Scientist: The target is a RusA-like resolvase, and the sequence may be only one domain of it. Enzymes of this family cut Holliday junctions, the four-way DNA structures formed in recombination.
Target sequence: MEHLLTVPMPRPPMSANDQRRMHWAAQAKAKKQVGEAVTKLARQAGLSDLGPSVVSVTWYAPDKRRRDTDSLGPFLKAALDGLVQAGVWPDDHSDYVVETRMAINKLQVRNPRIEIKVIETDARSELA
The binder is a nanobody, a single antibody domain.
Starting binder sequence: EVQLVESGGGLVQAGGSLRLSCVASGITIKDAALAWYRQPPGNERDWVATISEFFSDEADSVKGRFTVSRDNAKNTLYLQMNSLEPEDTATYYCWDYYRKIWGQGTLVTVSS

Predicted structure:
Amino acid sequence: MEHLLTVPMPRPPMSANDQRRMHWAAQAKAKKQVGEAVTKLARQAGLSDLGPSVVSVTWYAPDKRRRDTDSLGPFLKAALDGLVQAGVWPDDHSDYVVETRMAINKLQVRNPRIEIKVIETDARSELA
Amino acid sequence: EVQLVESGGGLVQAGGSLRLSCVASGITIKDAALAWYRQPPGNERDWVATISEFFSDEADSVKGRFTVSRDNAKNTLYLQMNSLEPEDTATYYCWDYYRKIWGQGTLVTVSS
């Protein structure tokens, strides 16, 4: 089953490259911003106690600048922490978060946002 | 019932200023993520600015001229628009990200 959370951030407040240059307090603030937003969204959607899942993050960027897709790594980690905090899984290790995906879409620059898909896998059958 | 009602639009000369308001009912905007979008005549809706309890941001095309803000006590979202240009002519809409609800819009016309 697929769940969609729309994070109303036109750009992630952090990136892999920015973390090396950001002051520690700014890094912590950005992580908290993402985590709290995602926790709230997951609770509003009633997500809890999911099985093993694929987590996919797509940033719909506000411009067509070239960016490395893995720059979303810090955002993804903060988002996973927020999902765990909401009670989606007890932890975000590989028994629960079996795959993560990151993408940047530059074809909707007029409506920037970040979408998180949580795709509960049906491949885990205890009777198989 | 959740409603968003925009006001403050009108006719203004280039270089002028306007302040748009979006009054929310049925929700507490302190806990909401709200945005301004605009739809120029004959075009798609464009993102203008977003504000939530966690952050705020404006589109690059309006940054430095437009400022999004909110008054939680009045349950109202604002867009302060300064140094208006004819290209800012559009219907401006308030949007609630979480509830996926649009306001009815307020028209801004900037004459040269």
Where on the target does it sit?

Colleague: On a helix and two nearby loops. The helix offers the target's Gln33, Ala37, Lys40 and Leu41. One loop is rich in proline, Pro8 to Arg11, and the other runs from Arg110 to Pro112. The binder's framework residues Asp46 and Trp47 hold Arg110, and its CDR2 covers the proline loop and the helix. Residues are numbered sequentially along each chain, not by an antibody scheme. No assay stands behind any of this: structures and binding effects alike are computed by a model.

Scientist: Trial 1 is S52F/Y98V, one swap in CDR2 and one in CDR3. Is predicted binding to the target preserved, improved or reduced?

Colleague: Improved, and by a large margin in the predictions. Ser52 has no steady target contact, while Phe52 packs against the target's Pro8, Ala37, Lys40 and Leu41. Tyr98 leaves Leu41, and Val98 settles on Gln44 instead. The binder's Asp31 also gains a salt bridge with Lys40. A large aromatic side chain filling a greasy patch probably helps, but the swaps come together, so neither earns sole credit. The pair becomes the incumbent.

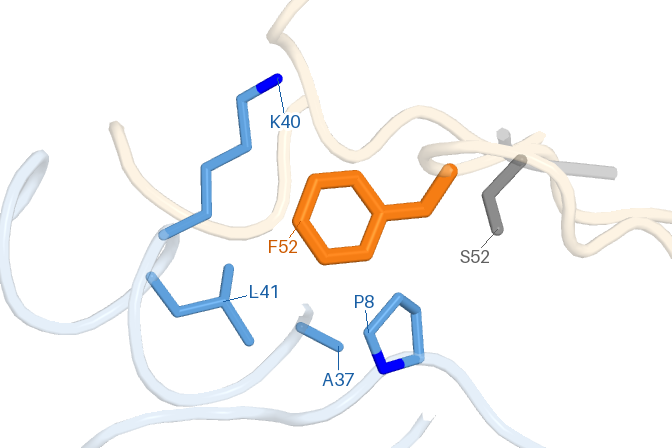
S52F beside the target's Pro8, Ala37, Lys40 and Leu41, with the old side chain in gray, the new one in orange and the target's residues in blue. In every panel, a dashed line is a polar contact in that particular model; the discussion ignores those that don't recur across predictions.

Scientist: Trial 2 is D31E/D57S, in CDR1 and CDR2. Does this variant represent a predicted improvement in binding?

Colleague: Yes, a plain improvement is predicted, and both swaps are carried forward. The contacts don't explain it. Asp31 has a salt bridge with the target's Lys40, and Glu31 loses it, keeping only the backbone hydrogen bond to Gln44. Ser57 packs on Pro10, just as Asp57 does. The one gain is elsewhere, where the binder's Val98 now also reaches Ala45.

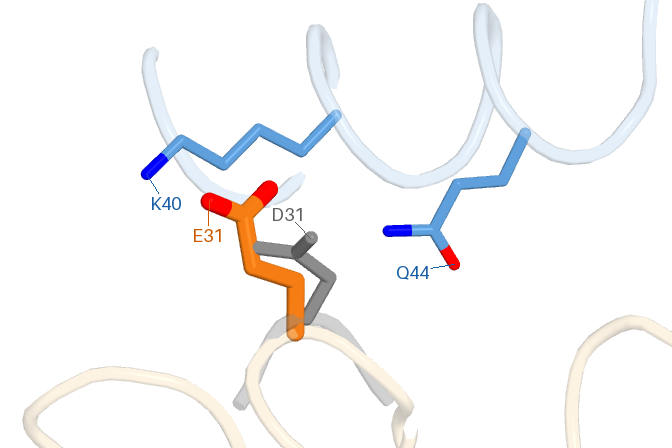
D31E beside the target's Lys40 and Gln44.

Scientist: Trial 3 is E31D/F52T, which returns position 31 to aspartate and changes the CDR2 phenylalanine. Is it a poorer predicted binder than the incumbent?

Colleague: Yes, a far poorer one by prediction, so the incumbent stays. Phe52 packs on the target's Pro8, Ala37 and Leu41. With the swaps in place the model no longer settles on a trustworthy arrangement, so there are no new contacts to read. Threonine is smaller and more polar than phenylalanine, which may leave the greasy patch poorly covered, though E31D could contribute.

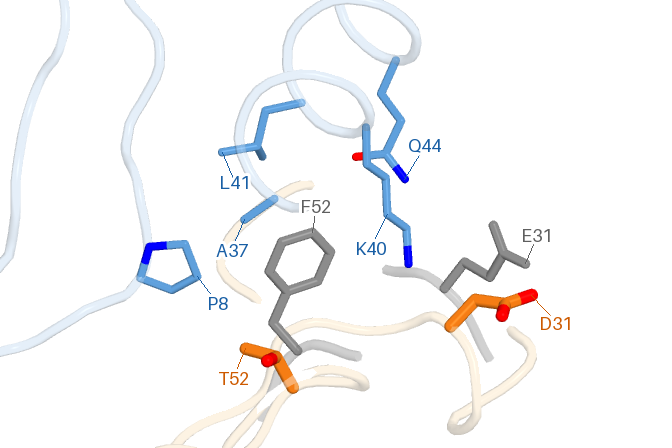
F52T/E31D beside the target's Pro8, Ala37, Lys40, Leu41 and Gln44.

Scientist: Suppose someone swaps in A32N/Y97F, one in CDR1 and one in CDR3. Would trial 4 be a predicted upgrade for binding?

Colleague: No, a plain downgrade is expected, and the incumbent stands. The contacts give little reason. Phe97 rests on the target's Thr6 and Pro8 just as Tyr97 does, and residue 32 only grazes Gln44 either way. The model even adds a salt bridge from the binder's Glu31 to Lys40. Which swap does the harm stays open.

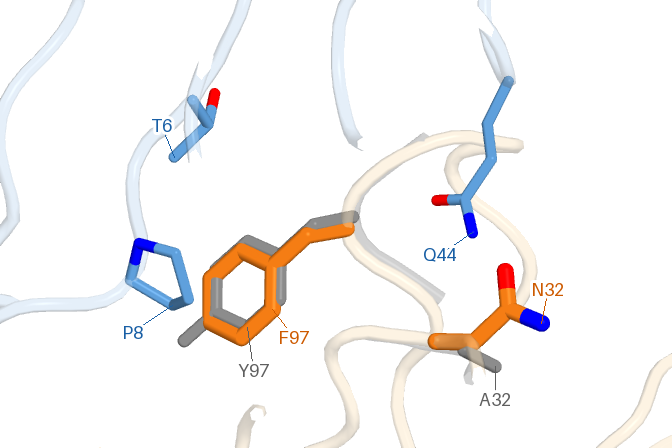
Y97F/A32N beside the target's Thr6, Pro8 and Gln44.

Scientist: Trial 5 is F55M/Y97Q, in CDR2 and CDR3. In terms of predicted binding, is it an improvement or a regression?

Colleague: A large regression, by prediction, so nothing is kept. Phe55 packs on the target's Met9; Met55 does too, and adds Pro13 and Gln33. Gln97 still touches Thr6 and Pro8. Yet the whole binder shifts, losing Glu31's backbone hydrogen bond to Gln44 and Val98's contact with Ala45. Two aromatic rings are gone at once, and that may be what loosens the fit.

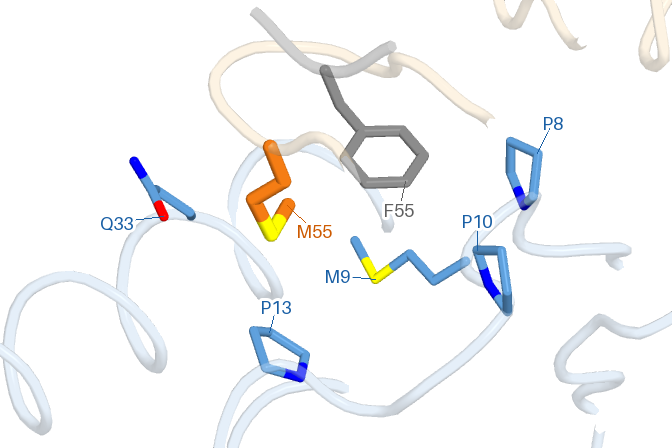
F55M beside the target's Pro8, Met9, Pro10, Pro13 and Gln33.

Scientist: Trial 6 is A32S/F54Y, in CDR1 and CDR2. Is predicted binding preserved, improved or reduced?

Colleague: Preserved, as far as the model can tell, and the incumbent stays as it is. Ala32 only grazes the target's Gln44, and Ser32 has no steady contact. Phe54 touches nothing steadily, and Tyr54 just grazes Glu36. Both positions seem to sit at the margin of the interface, so little is at stake.

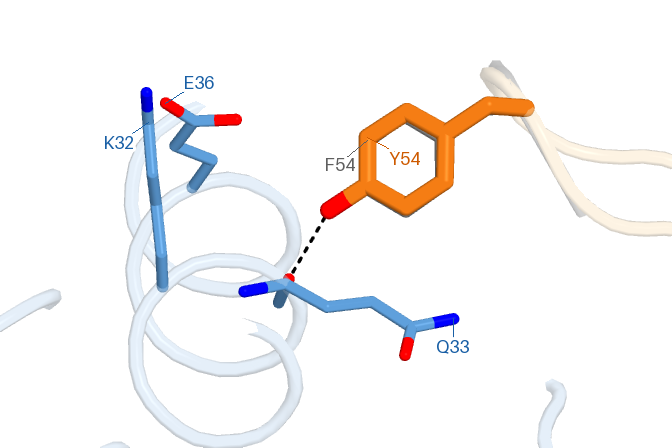
F54Y beside the target's Lys32, Gln33 and Glu36.

Scientist: Trial 7 is S57T/V98S, in CDR2 and CDR3. Does it represent a predicted improvement?

Colleague: No, a plain regression in the predictions, and the incumbent holds. Thr57 packs on the target's Pro10 as Ser57 does. Val98 packs on Gln44 and Ala45, whereas Ser98 merely brushes Leu41 and Gln44. Serine is smaller and more polar than valine, a likely reason for the weaker contact, although S57T isn't tested separately.

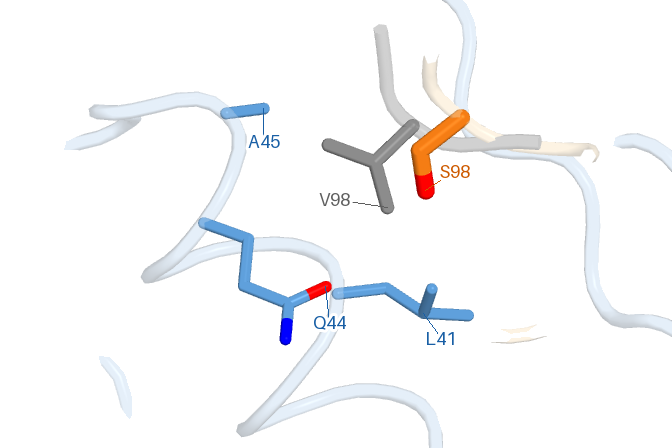
V98S beside the target's Leu41, Gln44 and Ala45.

Scientist: Trial 8 is A33G/F52S, in CDR1 and CDR2. Is it a poorer predicted binder than the incumbent?

Colleague: Yes, much poorer by prediction, and it is set aside. Phe52 covers the target's Pro8, Ala37 and Leu41, but Ser52 only skims Pro8. Gly33 keeps a slight touch on Pro8 and loses the one on Leu41. Val98's packing and Glu31's backbone hydrogen bond to Gln44 disappear as well. New contacts from the binder's Phe54 to Glu36 and Ala37 don't make up for this. Losing the big ring at 52 probably matters, with A33G as a possible accomplice.

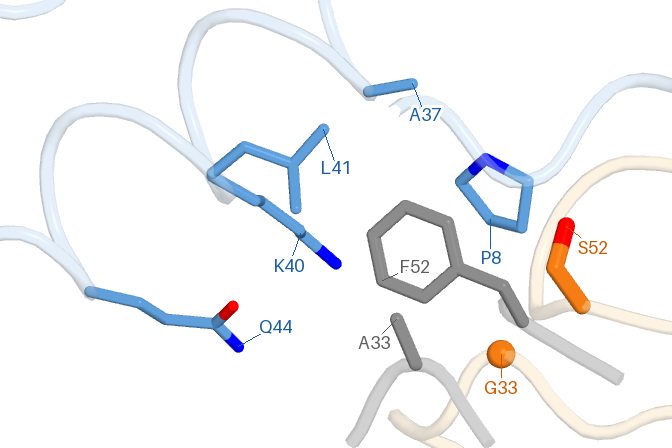
F52S/A33G beside the target's Pro8, Ala37, Lys40, Leu41 and Gln44.

Scientist: Suppose someone swaps in F52S/V98A, in CDR2 and CDR3. Would trial 9 be a predicted upgrade?

Colleague: No, a severe downgrade is predicted, and the incumbent remains. Phe52 sits on the target's Pro8, Ala37 and Leu41, and Val98 on Gln44 and Ala45. The model finds no dependable placement for the variant, so its contacts can't be compared. Both swaps shrink a hydrophobic side chain, which plausibly strips grip from the helix, but their shares can't be separated.

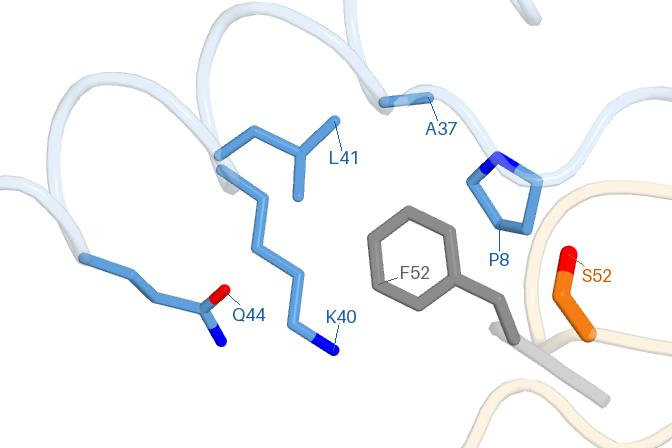
F52S beside the target's Pro8, Ala37, Lys40, Leu41 and Gln44.

Scientist: Trial 10 is F55Y/R99Y, in CDR2 and CDR3. Is that a predicted improvement or a regression?

Colleague: A large regression, according to the model, so neither swap is kept. The local contacts don't show why. Tyr55 stays on the target's Met9 and adds Pro10, and the binder's Asp60 gains a salt bridge with Arg11. On the other side, Arg99's faint touch on Gln44 goes, as does Val98's packing on Ala45. Those losses look small beside the predicted drop.

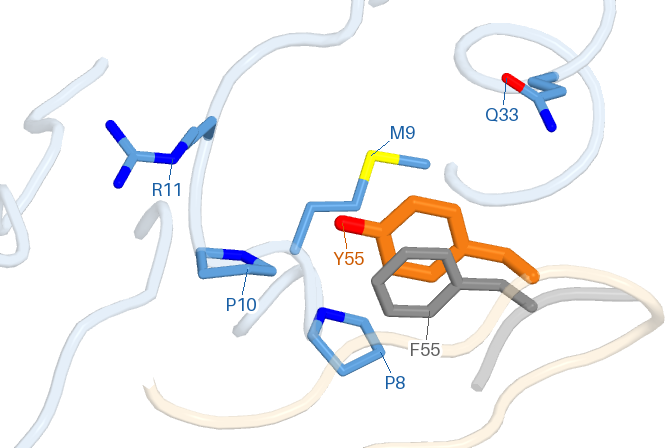
F55Y beside the target's Pro8, Met9, Pro10, Arg11 and Gln33.

Scientist: Trial 11 is A32G/E53Q, in CDR1 and CDR2. Is predicted binding preserved, improved or reduced?

Colleague: Reduced, and heavily, in the predictions; the incumbent stays. Glu53 packs on the target's Lys40 and forms a salt bridge with it. Gln53 still packs there, but it is neutral, so the salt bridge is gone. Glu31 picks up a salt bridge with the same lysine, apparently without making good the loss. The missing charge at 53 is the likeliest reason, though A32G may add to it.

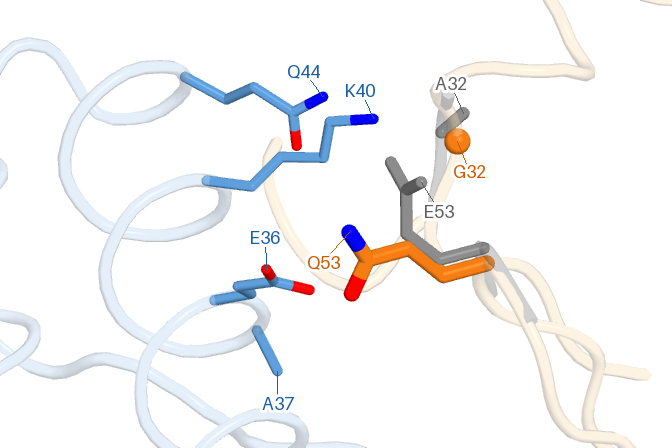
E53Q/A32G beside the target's Glu36, Ala37, Lys40 and Gln44.

Scientist: Trial 12 is A32N/K100F, in CDR1 and CDR3. Does it represent a predicted improvement?

Colleague: No, a plain regression is predicted, and the incumbent is unchanged. The side chain of Lys100 makes a hydrogen bond to the backbone of the target's Leu4. Phe100 packs on Leu4 but has no polar group to replace that bond, which may be the cost. A32N also accompanies the drop in trial 4, so it may share the blame.

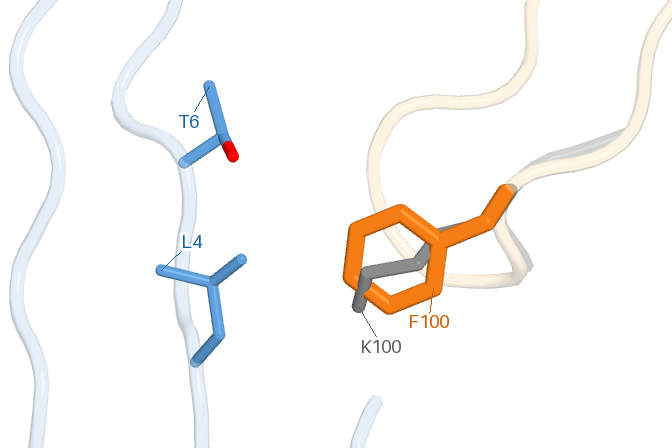
K100F beside the target's Leu4 and Thr6.

Scientist: Trial 13 is A32Q/F54L, in CDR1 and CDR2. Is it a poorer predicted binder than the incumbent?

Colleague: No, an equivalent one by prediction, so there is no reason to replace the incumbent. Gln32 grazes the target's Gln44 much as Ala32 does, and neither Phe54 nor Leu54 has a steady contact. As in trial 6, these side chains seem to carry little of the interface.

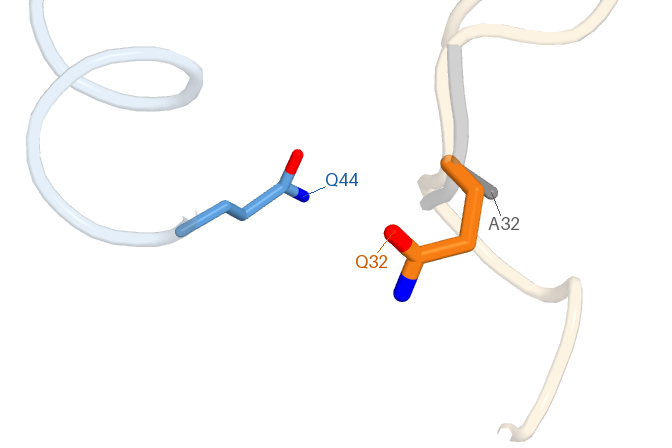
A32Q beside the target's Gln44.

Scientist: Suppose someone swaps in F55Y/Y97Q, in CDR2 and CDR3. Would trial 14 be a predicted upgrade?

Colleague: No, a steep downgrade is expected, and the incumbent stays. Tyr55 looks busy: it packs on the target's Met9, Pro10 and Pro13, and its side chain hydrogen-bonds to the backbone of Arg11. But Gln97 keeps only Pro8 and loses Thr6, and the binder shifts. Glu31's bond to Gln44, Tyr37's packing on Asn111 and Thr50's on Pro8 all go. The new contacts seem to come at the expense of the rest, and neither swap can be singled out.

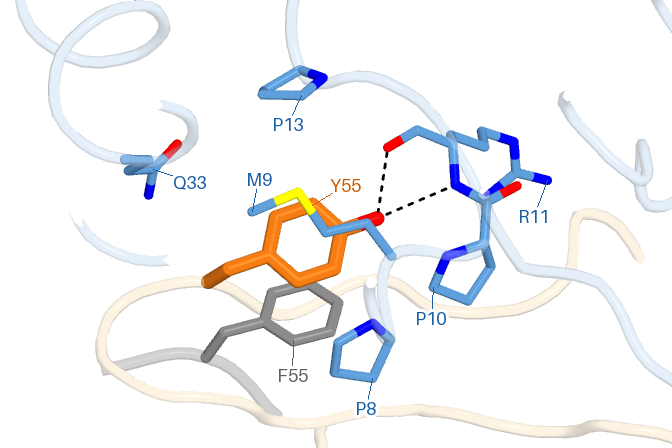
F55Y beside the target's Pro8, Met9, Pro10, Arg11, Pro13 and Gln33.

Scientist: Trial 15 is A32N/T50W, in CDR1 and CDR2. Is it a predicted improvement or a regression?

Colleague: A large regression in the model's view, so the incumbent holds. Thr50 packs on the target's Pro8. Trp50 does too, adds Met9, and its side chain hydrogen-bonds to the backbone of Pro8. Meanwhile the binder's Phe52 loses Pro8. Tryptophan is far bigger than threonine and may crowd its neighbor, though A32N is present again.

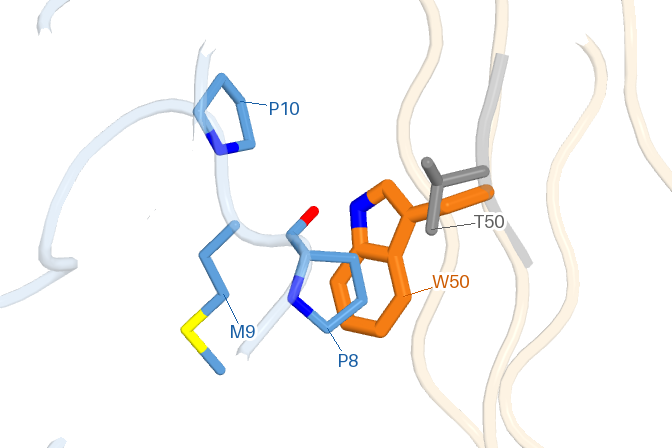
T50W beside the target's Pro8, Met9 and Pro10.

Scientist: Trial 16 is E31T/A32V, neighbors in CDR1. Is predicted binding preserved, improved or reduced?

Colleague: Reduced, strongly, by prediction, and both swaps are dropped. The contacts barely account for it. Thr31 keeps the backbone hydrogen bond to the target's Gln44, Val32 grazes the same residue as Ala32 does, and only Val98's packing on Ala45 is lost. Removing a negative charge near Lys40 might matter, but that is a tentative reading.

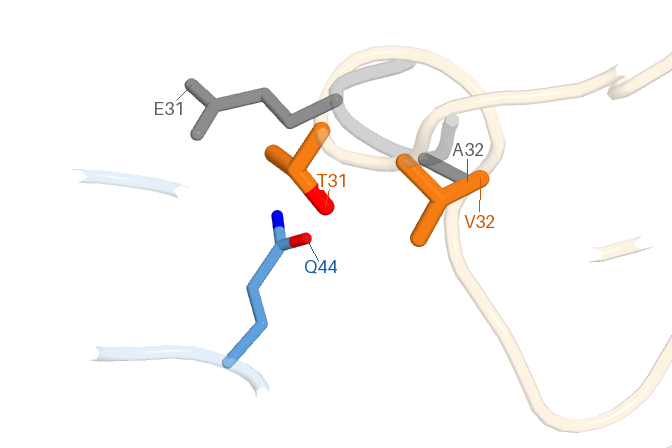
E31T/A32V beside the target's Gln44.

Scientist: Trial 17 is A32V/F52N, in CDR1 and CDR2. Does it represent a predicted improvement?

Colleague: No, a large regression is predicted, and the incumbent stays. Phe52's packing on the target's Pro8, Ala37 and Leu41 has no readable successor, because the model can't place this variant with any certainty. Asparagine is polar and smaller, a poor match for that greasy patch. A32V could also contribute, as it is part of the drop in trial 16.

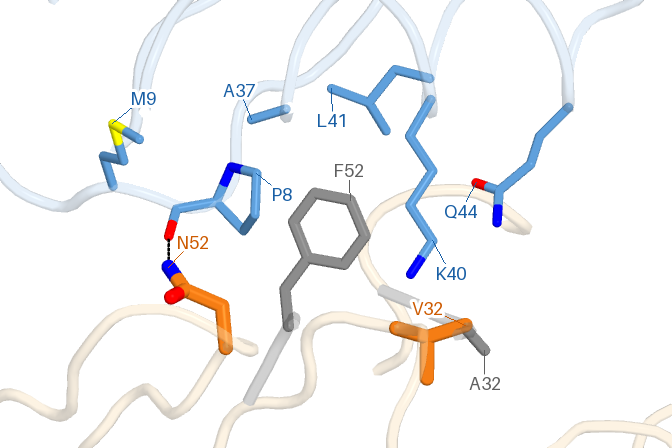
F52N/A32V beside the target's Pro8, Met9, Ala37, Lys40, Leu41 and Gln44.

Scientist: Trial 18 is F52L/R99F, in CDR2 and CDR3. Is it a poorer predicted binder than the incumbent?

Colleague: Yes, plainly poorer by prediction, so it isn't adopted. Leu52 holds on to the target's Pro8 but loses Ala37 and Leu41, which Phe52 covers. Arg99's light touch on Gln44 vanishes with Phe99, while Asp60 gains a salt bridge with Arg11. Leucine is hydrophobic but smaller than phenylalanine, so it probably spans less of the patch; R99F remains a possible factor.

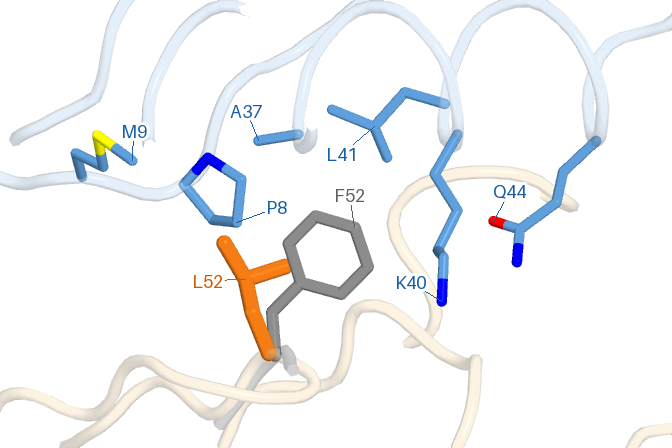
F52L beside the target's Pro8, Met9, Ala37, Lys40, Leu41 and Gln44.

Scientist: Suppose someone swaps in T50V/S57R, both in CDR2. Would trial 19 be a predicted upgrade?

Colleague: Yes, a plain upgrade by prediction, and the pair joins the incumbent. The listed contacts hardly change: Val50 packs on the target's Pro8 as Thr50 does, and Arg57 on Pro10 as Ser57 does. Valine is more hydrophobic than threonine, which may suit a proline, but the contacts don't settle which swap helps.

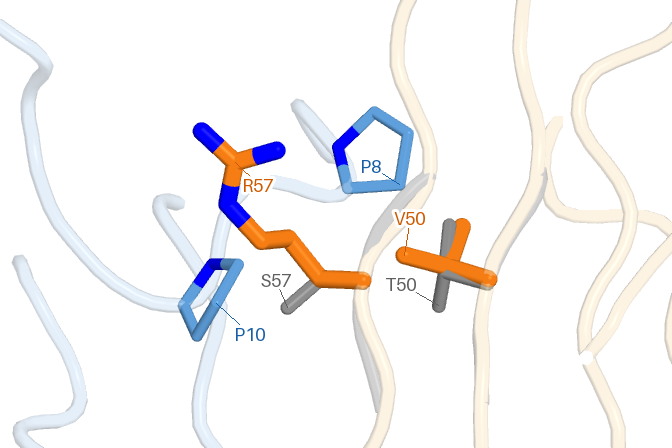
T50V/S57R beside the target's Pro8 and Pro10.

Scientist: So which design is the best overall, and how does it compare with the start?

Colleague: The one from trial 19, with a large predicted gain over the start. It carries D31E, T50V, S52F, D57R and Y98V.
Final binder sequence: EVQLVESGGGLVQAGGSLRLSCVASGITIKEAALAWYRQPPGNERDWVAVIFEFFSREADSVKGRFTVSRDNAKNTLYLQMNSLEPEDTATYYCWDYVRKIWGQGTLVTVSS

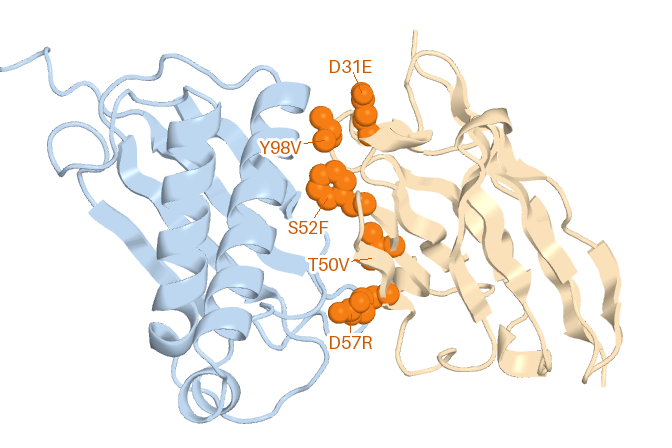
The whole final complex, with the target in pale blue, the binder in pale orange and the side chains that differ from the start as orange spheres.

Scientist: What does this target want from a binder?

Colleague: Above all, the predictions favor a large aromatic at 52, lying over the target's Pro8, Ala37 and Leu41. Every variant with leucine, threonine, serine or asparagine there fares worse, though always with a companion swap.

Nearby, they favor a negative charge at 53 for Lys40, a compact hydrophobic side chain at 98 for Gln44 and Ala45, and a lysine at 100 for the backbone of Leu4. Each of these rests on few trials with paired swaps. At 50, threonine and valine both suit Pro8, while tryptophan appears only in a large drop.

Keep Phe55 and Tyr97. Every trial that changes either one is predicted to do worse, even where the replacement makes more contacts. Keep an acid at 31 too; glutamate arrives with a gain, but alongside D57S. Position 57 takes serine or arginine against Pro10.

Positions 32 and 54 have some freedom: serine or glutamine at 32, and tyrosine or leucine at 54, cost nothing noticeable. Asparagine, glycine and valine at 32 appear only in poorer variants, so they carry some doubt. The framework's Tyr37, Asp46 and Trp47 hold Asn111, Arg110 and the prolines, but they are never varied, so their importance is only presumed.

What to avoid is a small or polar side chain on the greasy patch, and judging a swap by its own new contacts. Several variants gain a salt bridge or extra packing and are still predicted to bind less well.